Biochemist: The target is a PIN domain nuclease from a Sphingomonas toxin-antitoxin system.

Target sequence: MKLLIDTHVAIWWALGNEKLSLQGRALIGDPGNDISVSIATLWEIAVKNALQRSEPIGVSVDTAARLMDEAGFDVLAIERRHLLAIERLPLHHRDPFDRMLVAQAAVDGYRLVTHDRALAAYGDHVLLV

Starting binder: QSPRWRARRLLRRIVLEEVAEEAAGASERQRRKGKRVLLYDIQQGITDIEELVAKYREFMARQ

A model of the two together, with the target as the first chain:
């Protein structure tokens, strides 16, 4: 399967954090799956760090980028087709970073792996872990 | 970062250095998959370097 993983799932996997379910670990560890993170994840970390709020996972942008490279994740760029898709996305969720991930997954044929139950409203291509 | 995370990261680095020649001959997609499989094996509790190297080589040979 082509899997797009969200910010928390990506960092939890890379750090071996037990907050990631056994299902999530098995999905990402399965060599039959192709794993991507979005550049939107790094953007989210940068925005939240710049606002001096709690870091989503307690790491800098540079550390997050290194962890994802070391974990062997592909990094998915944001393209115009993803931006166009956001305008049509039903308003089940308001977080712009999560909406980008949902749009990228829908457009590029990924399943979105997330811990956020609210994203399940977008359909069966959302895998809750 | 926890001490367990640092130990796991060091273990992974040692194994990847040991298999660097095999990895260099593989495609980037295969190398990325090898990195994930290795990290998963370490997270399952495997700490023996020779075992990890053998499992990595077996996986890469099947690609």
């Amino acid at each position: 399967m082509k899997l797009l993983i969200d910010t928390h799932v990506a960092i939890w996997w890379a750090l071996g954090n037990e907050k990631l379910s056994l299902q999530g670990r098995a999905l990402i560890g399965d060599p039959g799956n192709d794993i991507s993170v979005s550049i939107a994840t790094l953007w989210e970390i940068a925005v939240k760090n710049a606002l001096q709020r709690s870091e989503p996972i307690g790491v800098s942008v540079d550390t997050a980028a290194r962890l994802m490279d070391e974990a062997g994740f592909d990094v998915l760029a944001i393209e115009r087709r993803h931006l166009l898709a956001i305008e049509r996305l039903p308003l089940h969720h308001r977080d712009p970073f999560d909406r980008m991930l949902v749009a990228q997954a829908a457009v590029d044929g990924y399943r979105l792996v997330t811990h956020d139950r609210a994203l399940a409203a977008y359909g069966d291509h959302v895998l809750l872990v | 970062q926890s001490p367990r995370w640092r130990a796991r990261r060091l273990l992974r680095r040692i194994v990847l250095e040991e298999v660097a020649e095999e990895a260099a001959g593989a495609s980037e997609r295969q190398r990325r998959k090898g990195k994930r499989v290795l990290l998963y094996d370490i997270q399952q509790g495997i700490t023996d370097i020779e075992e990890l190297v053998a499992k990595y080589r077996e996986f890469m040979a099947r690609q």

Structural biologist: Every structure and binding outcome here is computed, not measured.

Biochemist: What does R9I/R12N do in the binder's first helix?

Structural biologist: It ranks far worse than the starting design. Both arginines form salt bridges with target E70, and R12 also hydrogen-bonds to its backbone. The mutant has no reliable pose, plausibly because neither replacement offers that glutamate a positive charge.

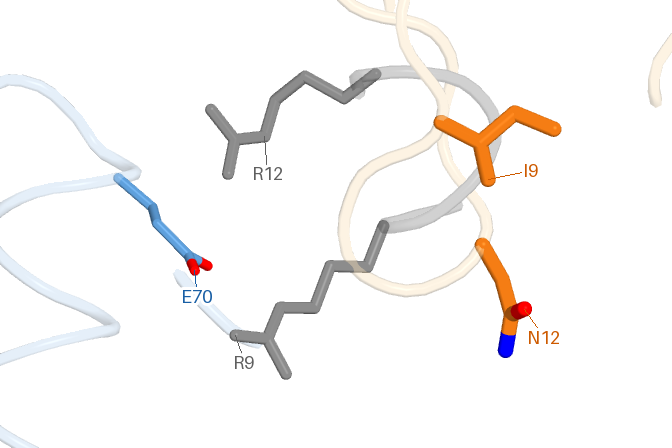
R9I/R12N overlaid on the earlier pose near target E70, with old side chains gray, new ones orange and target residues blue. Dashes in these pictures mark polar contacts in a single prediction; the text goes by what most predictions agree on, which may be fewer bonds.

Biochemist: And W5N/R12K, in the same helix?

Structural biologist: The modelled interface improves, making this the running best. W5 lies against target L15 and L67, whereas N5 touches L15 and hydrogen-bonds to its backbone. K12 keeps the backbone bond to E70, though both salt bridges to that residue disappear. Binder K35 and R36 gain bonds to the backbone of target D69 and G72, respectively. These added bonds may explain the gain, but neither substitution can be credited alone.

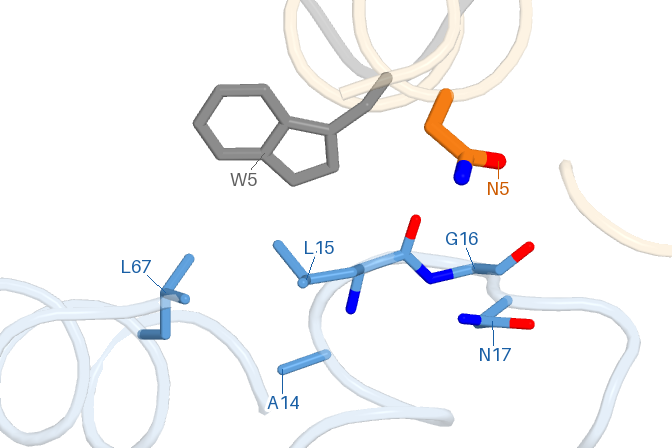
W5N beside target L15, G16 and L67.

Biochemist: How does K12L/R36F compare?

Structural biologist: The calculation strongly disfavors it, and no dependable pose emerges. In the running best, R36 in the second helix nestles among target W13, I28, I35 and F73 while bonding to the backbone of I28, N33 and G72. Phenylalanine might suit those hydrophobic neighbors but cannot donate the bonds, and leucine likewise cannot replace K12's bond to E70.

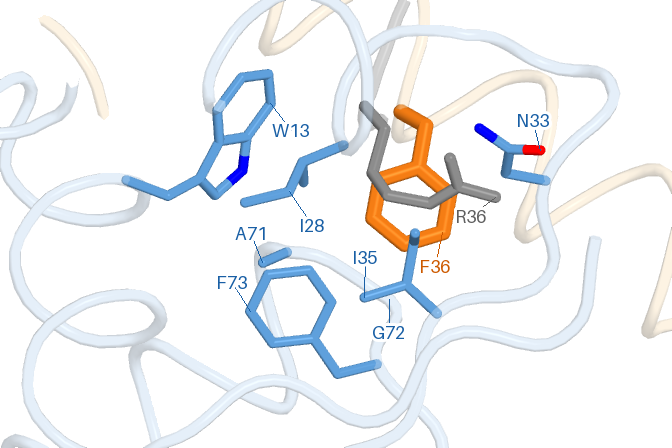
R36F among target I28, N33, G72 and F73.

Biochemist: What about K35N/V37W, on either side of R36?

Structural biologist: It ranks much worse, with its placement uncertain. K35 reaches the backbone of target D69 and rests on G72, while V37 sits against target P31. Asparagine may be too short for the first role, and tryptophan too large for the second.

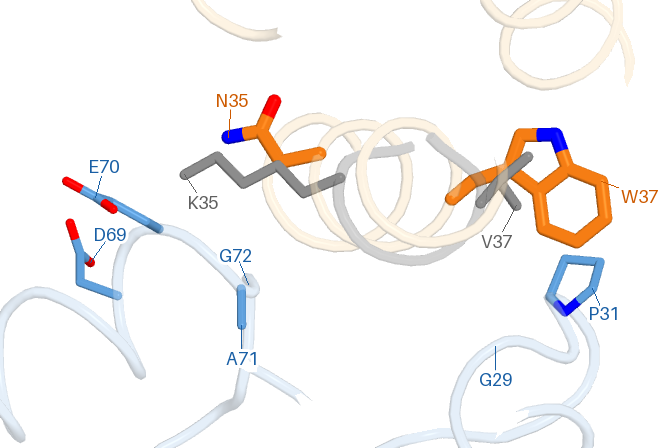
K35N/V37W near target P31, D69 and G72.

Biochemist: And V37N/Q43W, both in the second helix?

Structural biologist: The modelled interface deteriorates sharply. V37's nonpolar contact with target P31 probably suits asparagine poorly, and tryptophan may be unable to reproduce Q43's bond to the backbone of target W13. Without a trustworthy pose, both explanations are tentative.

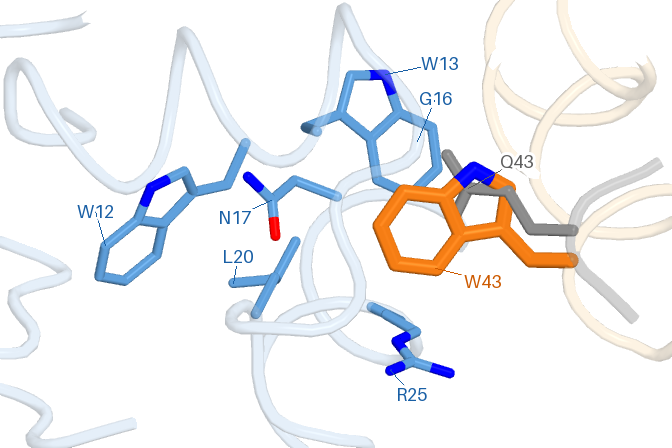
Q43W near target W13, G16 and R25.

Biochemist: What happens with R9Q/K33Y?

Structural biologist: This ranks far worse and yields no settled pose. R9 only grazes the target in the running best, but K33, in the second helix, touches target P31, bonds to its backbone and pairs with D34. Losing that lysine is the likelier cause, though it is not tested alone.

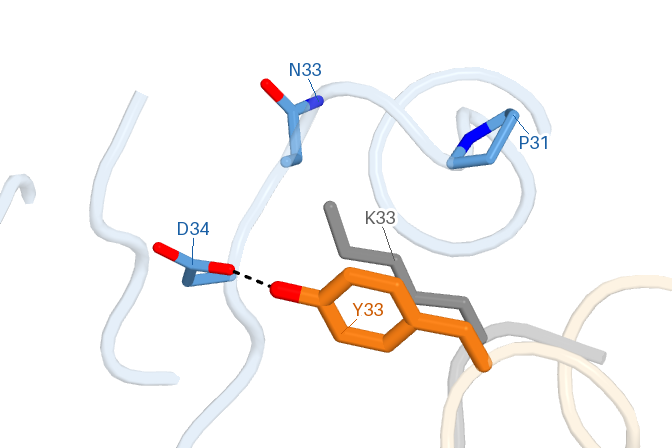
K33Y beside target P31 and D34.

Biochemist: How about K33M/K35R?

Structural biologist: It is heavily disfavored by the calculation, which cannot place it with confidence. Methionine approximates K33's shape but lacks the amine that engages target P31 and D34. Arginine keeps the charge at position 35, though its broader tip might fit differently against target D69.

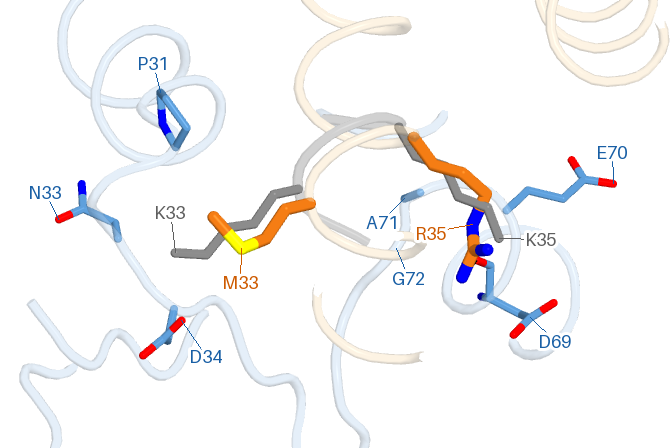
K33M/K35R near target P31, D34 and D69.

Biochemist: What do two acids, L39D/Q43E, do in the second helix?

Structural biologist: The mutant ranks worse. L39 packs against target W13, which D39 hardly reaches. E43 trades glutamine's backbone bond to W13 for a salt bridge with target R25, while binder R36 loses its bond to G72. A short, charged side chain beside the tryptophan may cost more than the new ion pair returns.

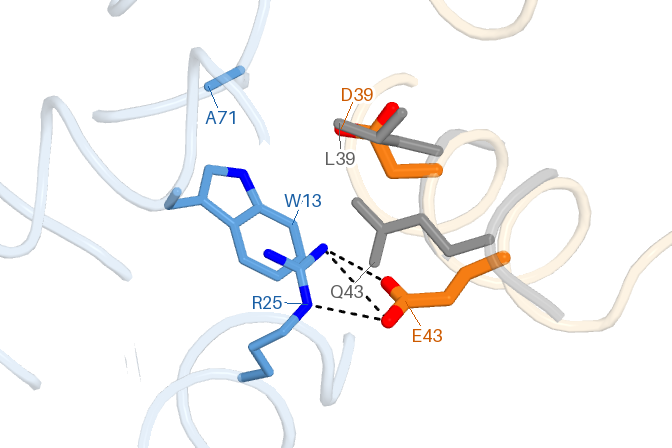
L39D/Q43E near target W13 and R25, with the old binder overlaid on the new pose.

Biochemist: And R36W/F59Y?

Structural biologist: The calculation disfavors it by a wide margin and finds no convincing pose. Tryptophan cannot match R36's array of bonds to the target backbone, which may be the problem. However, F59, in the third helix, rests on target P31, and its added hydroxyl could also contribute.

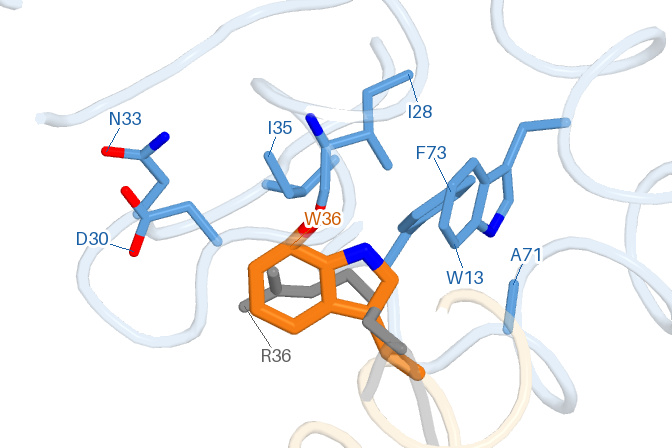
R36W among target I28, N33, I35 and F73.

Biochemist: What comes of L39M/Y40H, in the second helix?

Structural biologist: The modelled interface deteriorates. M39 still contacts target W13. Y40 spans target W13, R25, A26 and G29, but the smaller histidine misses A26. Binder R36 and Q43 also lose their backbone bonds to G72 and W13, so the cost may extend beyond the smaller ring.

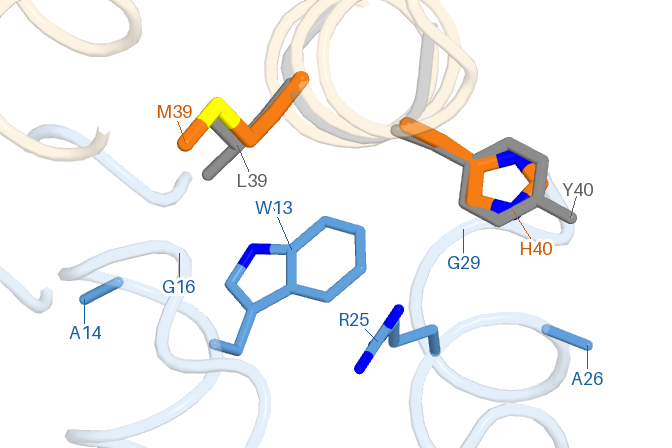
L39M/Y40H beside target W13, R25, A26 and G29.

Biochemist: How does R13E/K35R fare?

Structural biologist: It ranks worse. Binder position 13, in the first helix, has no lasting target contact before or after. R35 bonds to the backbone of target D69 and E70, but neither it nor R36 now rests on G72, and R36's bond there goes too. Arginine may disturb that fit, or E13 may bring unwelcome negative charge toward an acidic surface.

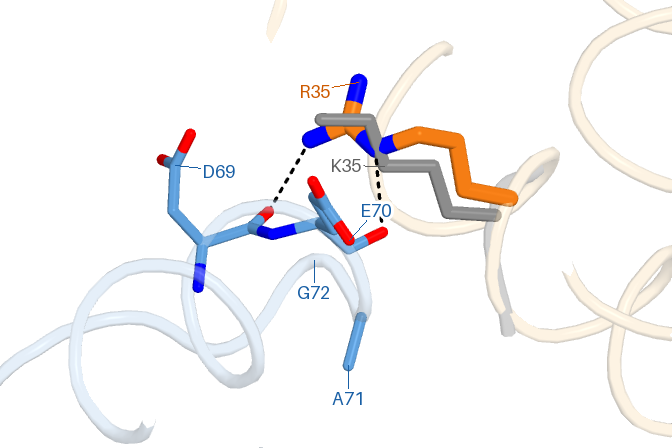
K35R near target D69, E70 and G72.

Biochemist: And R4G/F59Y?

Structural biologist: It is strongly disfavored by the calculation. Glycine removes R4's salt bridge with target E18 and may loosen the first helix. Y59 still lies on target P31, but binder N5, K35 and R36 each lose a bond to the target backbone. The glycine is a plausible cause, though the tyrosine cannot be cleared.

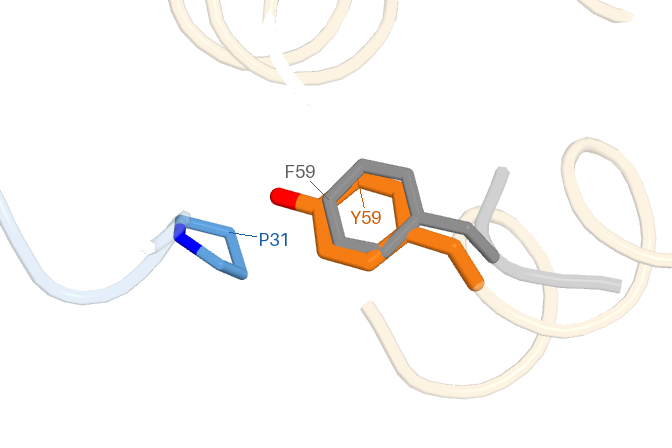
F59Y against target P31.

Biochemist: What about the smaller side chains of L39A/Y40T?

Structural biologist: The modelled interface deteriorates. A39 only brushes target W13, and T40 just skims W13 and G29, giving up tyrosine's packing on R25 and A26. Binder Q43 also loses its bond to W13. Both replacements seem too short to cover this patch.

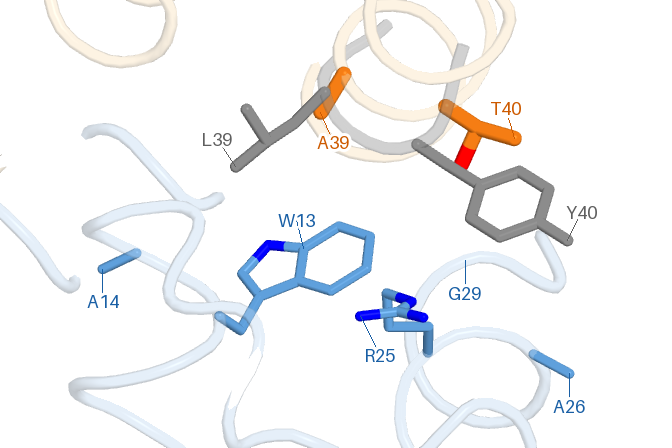
L39A/Y40T near target W13, R25, A26 and G29.

Biochemist: And R29Q/L39Q, both in the second helix?

Structural biologist: The calculation favors it, so it becomes the running best. Q29 replaces a salt bridge to target D34 with a hydrogen bond. Q39 keeps leucine's packing on target W13 and adds a bond to its backbone, while Q43 loses its own and Y40 slips off W13. Binder N5 gains a backbone bond to target G16. Glutamine may suit position 39 by combining reach with a neutral polar tip, although R29Q could share the credit.

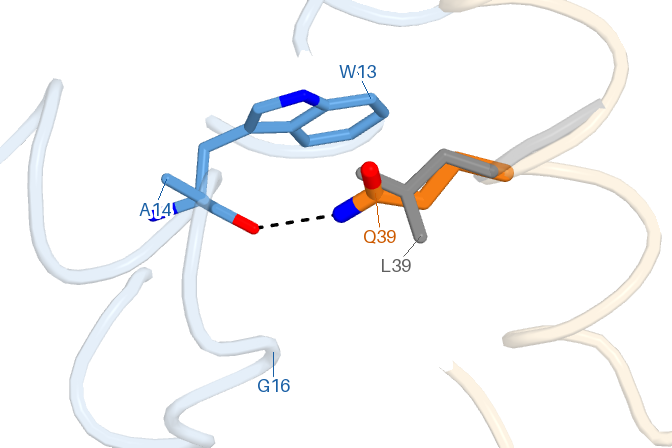
L39Q beside target W13, A14 and G16.

Biochemist: What does K12N/K33M do on that background?

Structural biologist: It ranks far worse, leaving no credible pose. Asparagine is probably too short to make K12's bond to the backbone of target E70, and methionine offers neither the hydrogen bond to P31 nor the charge for D34.

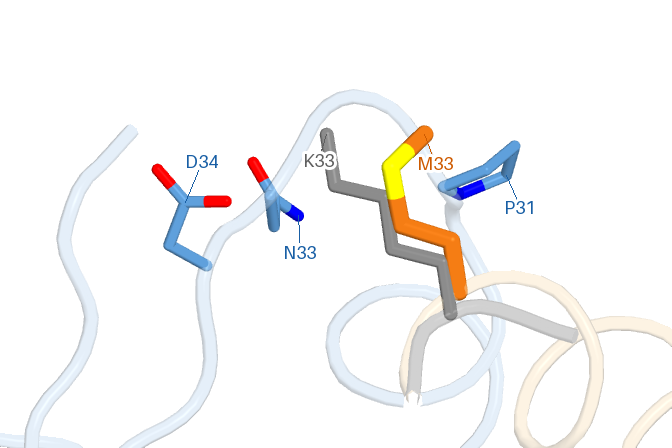
K12N/K33M overlaid on the earlier pose, showing position 33 near target P31 and D34.

Biochemist: And R13D/K35Y?

Structural biologist: The modelled interface deteriorates greatly. Y35 lies against target E70 and A71, abandoning lysine's bond to the D69 backbone. Binder K12 and N5 lose their bonds to E70 and G16. D13 makes no persistent contact, but aspartate could destabilize the first helix, so the tyrosine need not be solely responsible.

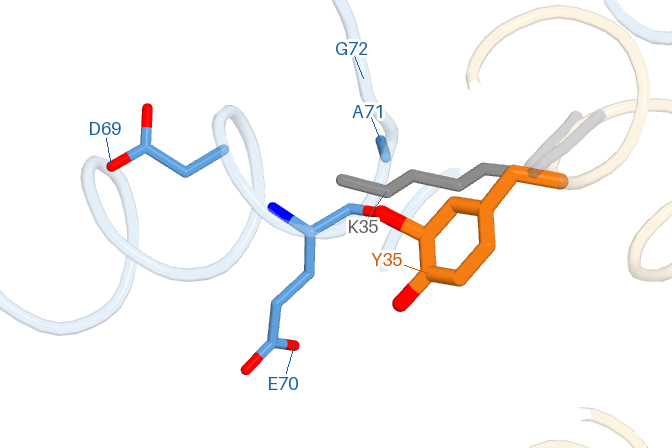
K35Y beside target D69, E70 and A71.

Biochemist: How about R9V/R13N?

Structural biologist: It ranks much worse. R9 only grazes target A14, and neither R13 nor the replacements make steady contact, so direct contacts do not explain this. Elsewhere, binder K12 and Q29 lose their bonds to E70 and D34. Reduced positive charge or a less stable helix might be responsible.

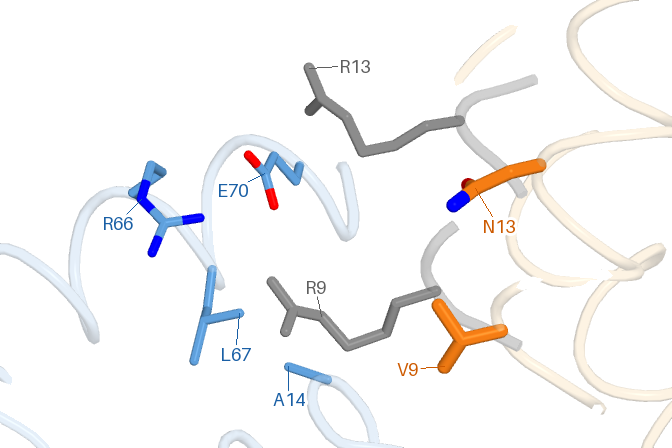
R9V/R13N near target A14, L67 and E70.

Biochemist: What does Q1L/Q43E do?

Structural biologist: It is favored by the calculation and becomes the running best. At the binder's N-terminus, L1 contacts target L15 as glutamine does, but with a nonpolar side chain. Q43 has little contact left, whereas E43 forms a salt bridge with target R25. Binder R9 also regains its bridge to E70. The R25 pair appears in the lower-ranking L39D/Q43E too, so its value may depend on position 39, and Q1L may contribute.

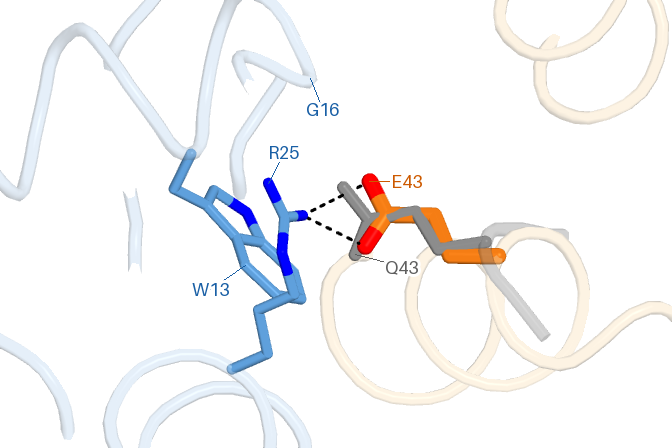
Q43E near target W13, G16 and R25.

Biochemist: Which design is best overall?

Structural biologist: That one, carrying Q1L/W5N/R12K/R29Q/L39Q/Q43E. It ranks far better than the start, with a confidently predicted interface.

Final binder: LSPRNRARRLLKRIVLEEVAEEAAGASEQQRRKGKRVLQYDIEQGITDIEELVAKYREFMARQ

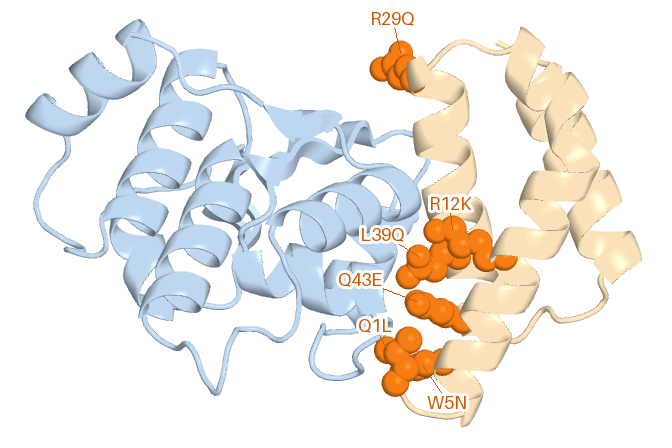
The final complex, with the target pale blue, the binder pale orange and side chains that differ from the start as orange spheres.

Biochemist: So what does this target want from a binder?

Structural biologist: The predictions favor side chains that hydrogen-bond to its exposed backbone, although paired substitutions make each preference an inference. The second helix carries most of the interface. R36 reaches the backbone of target I28, N33 and G72, flanked by K33 at P31 and D34, and K35 at D69. Compact V37, with F59 from the third helix, covers target P31. Further along, the predictions favor neutral Q39 against target W13, a large ring at 40 over R25, A26 and G29, and an acid at 43 facing R25.

At the N-terminal end, the favored design puts L1 on target L15, N5 at the L15 and G16 backbone, and long, basic residues at 4, 9 and 12 toward E18 and E70. The predictions argue against aromatics at 33, 35, 36 or 37, shortening 12, 39 or 40, and stripping arginines from the first helix, even those that appear to touch little.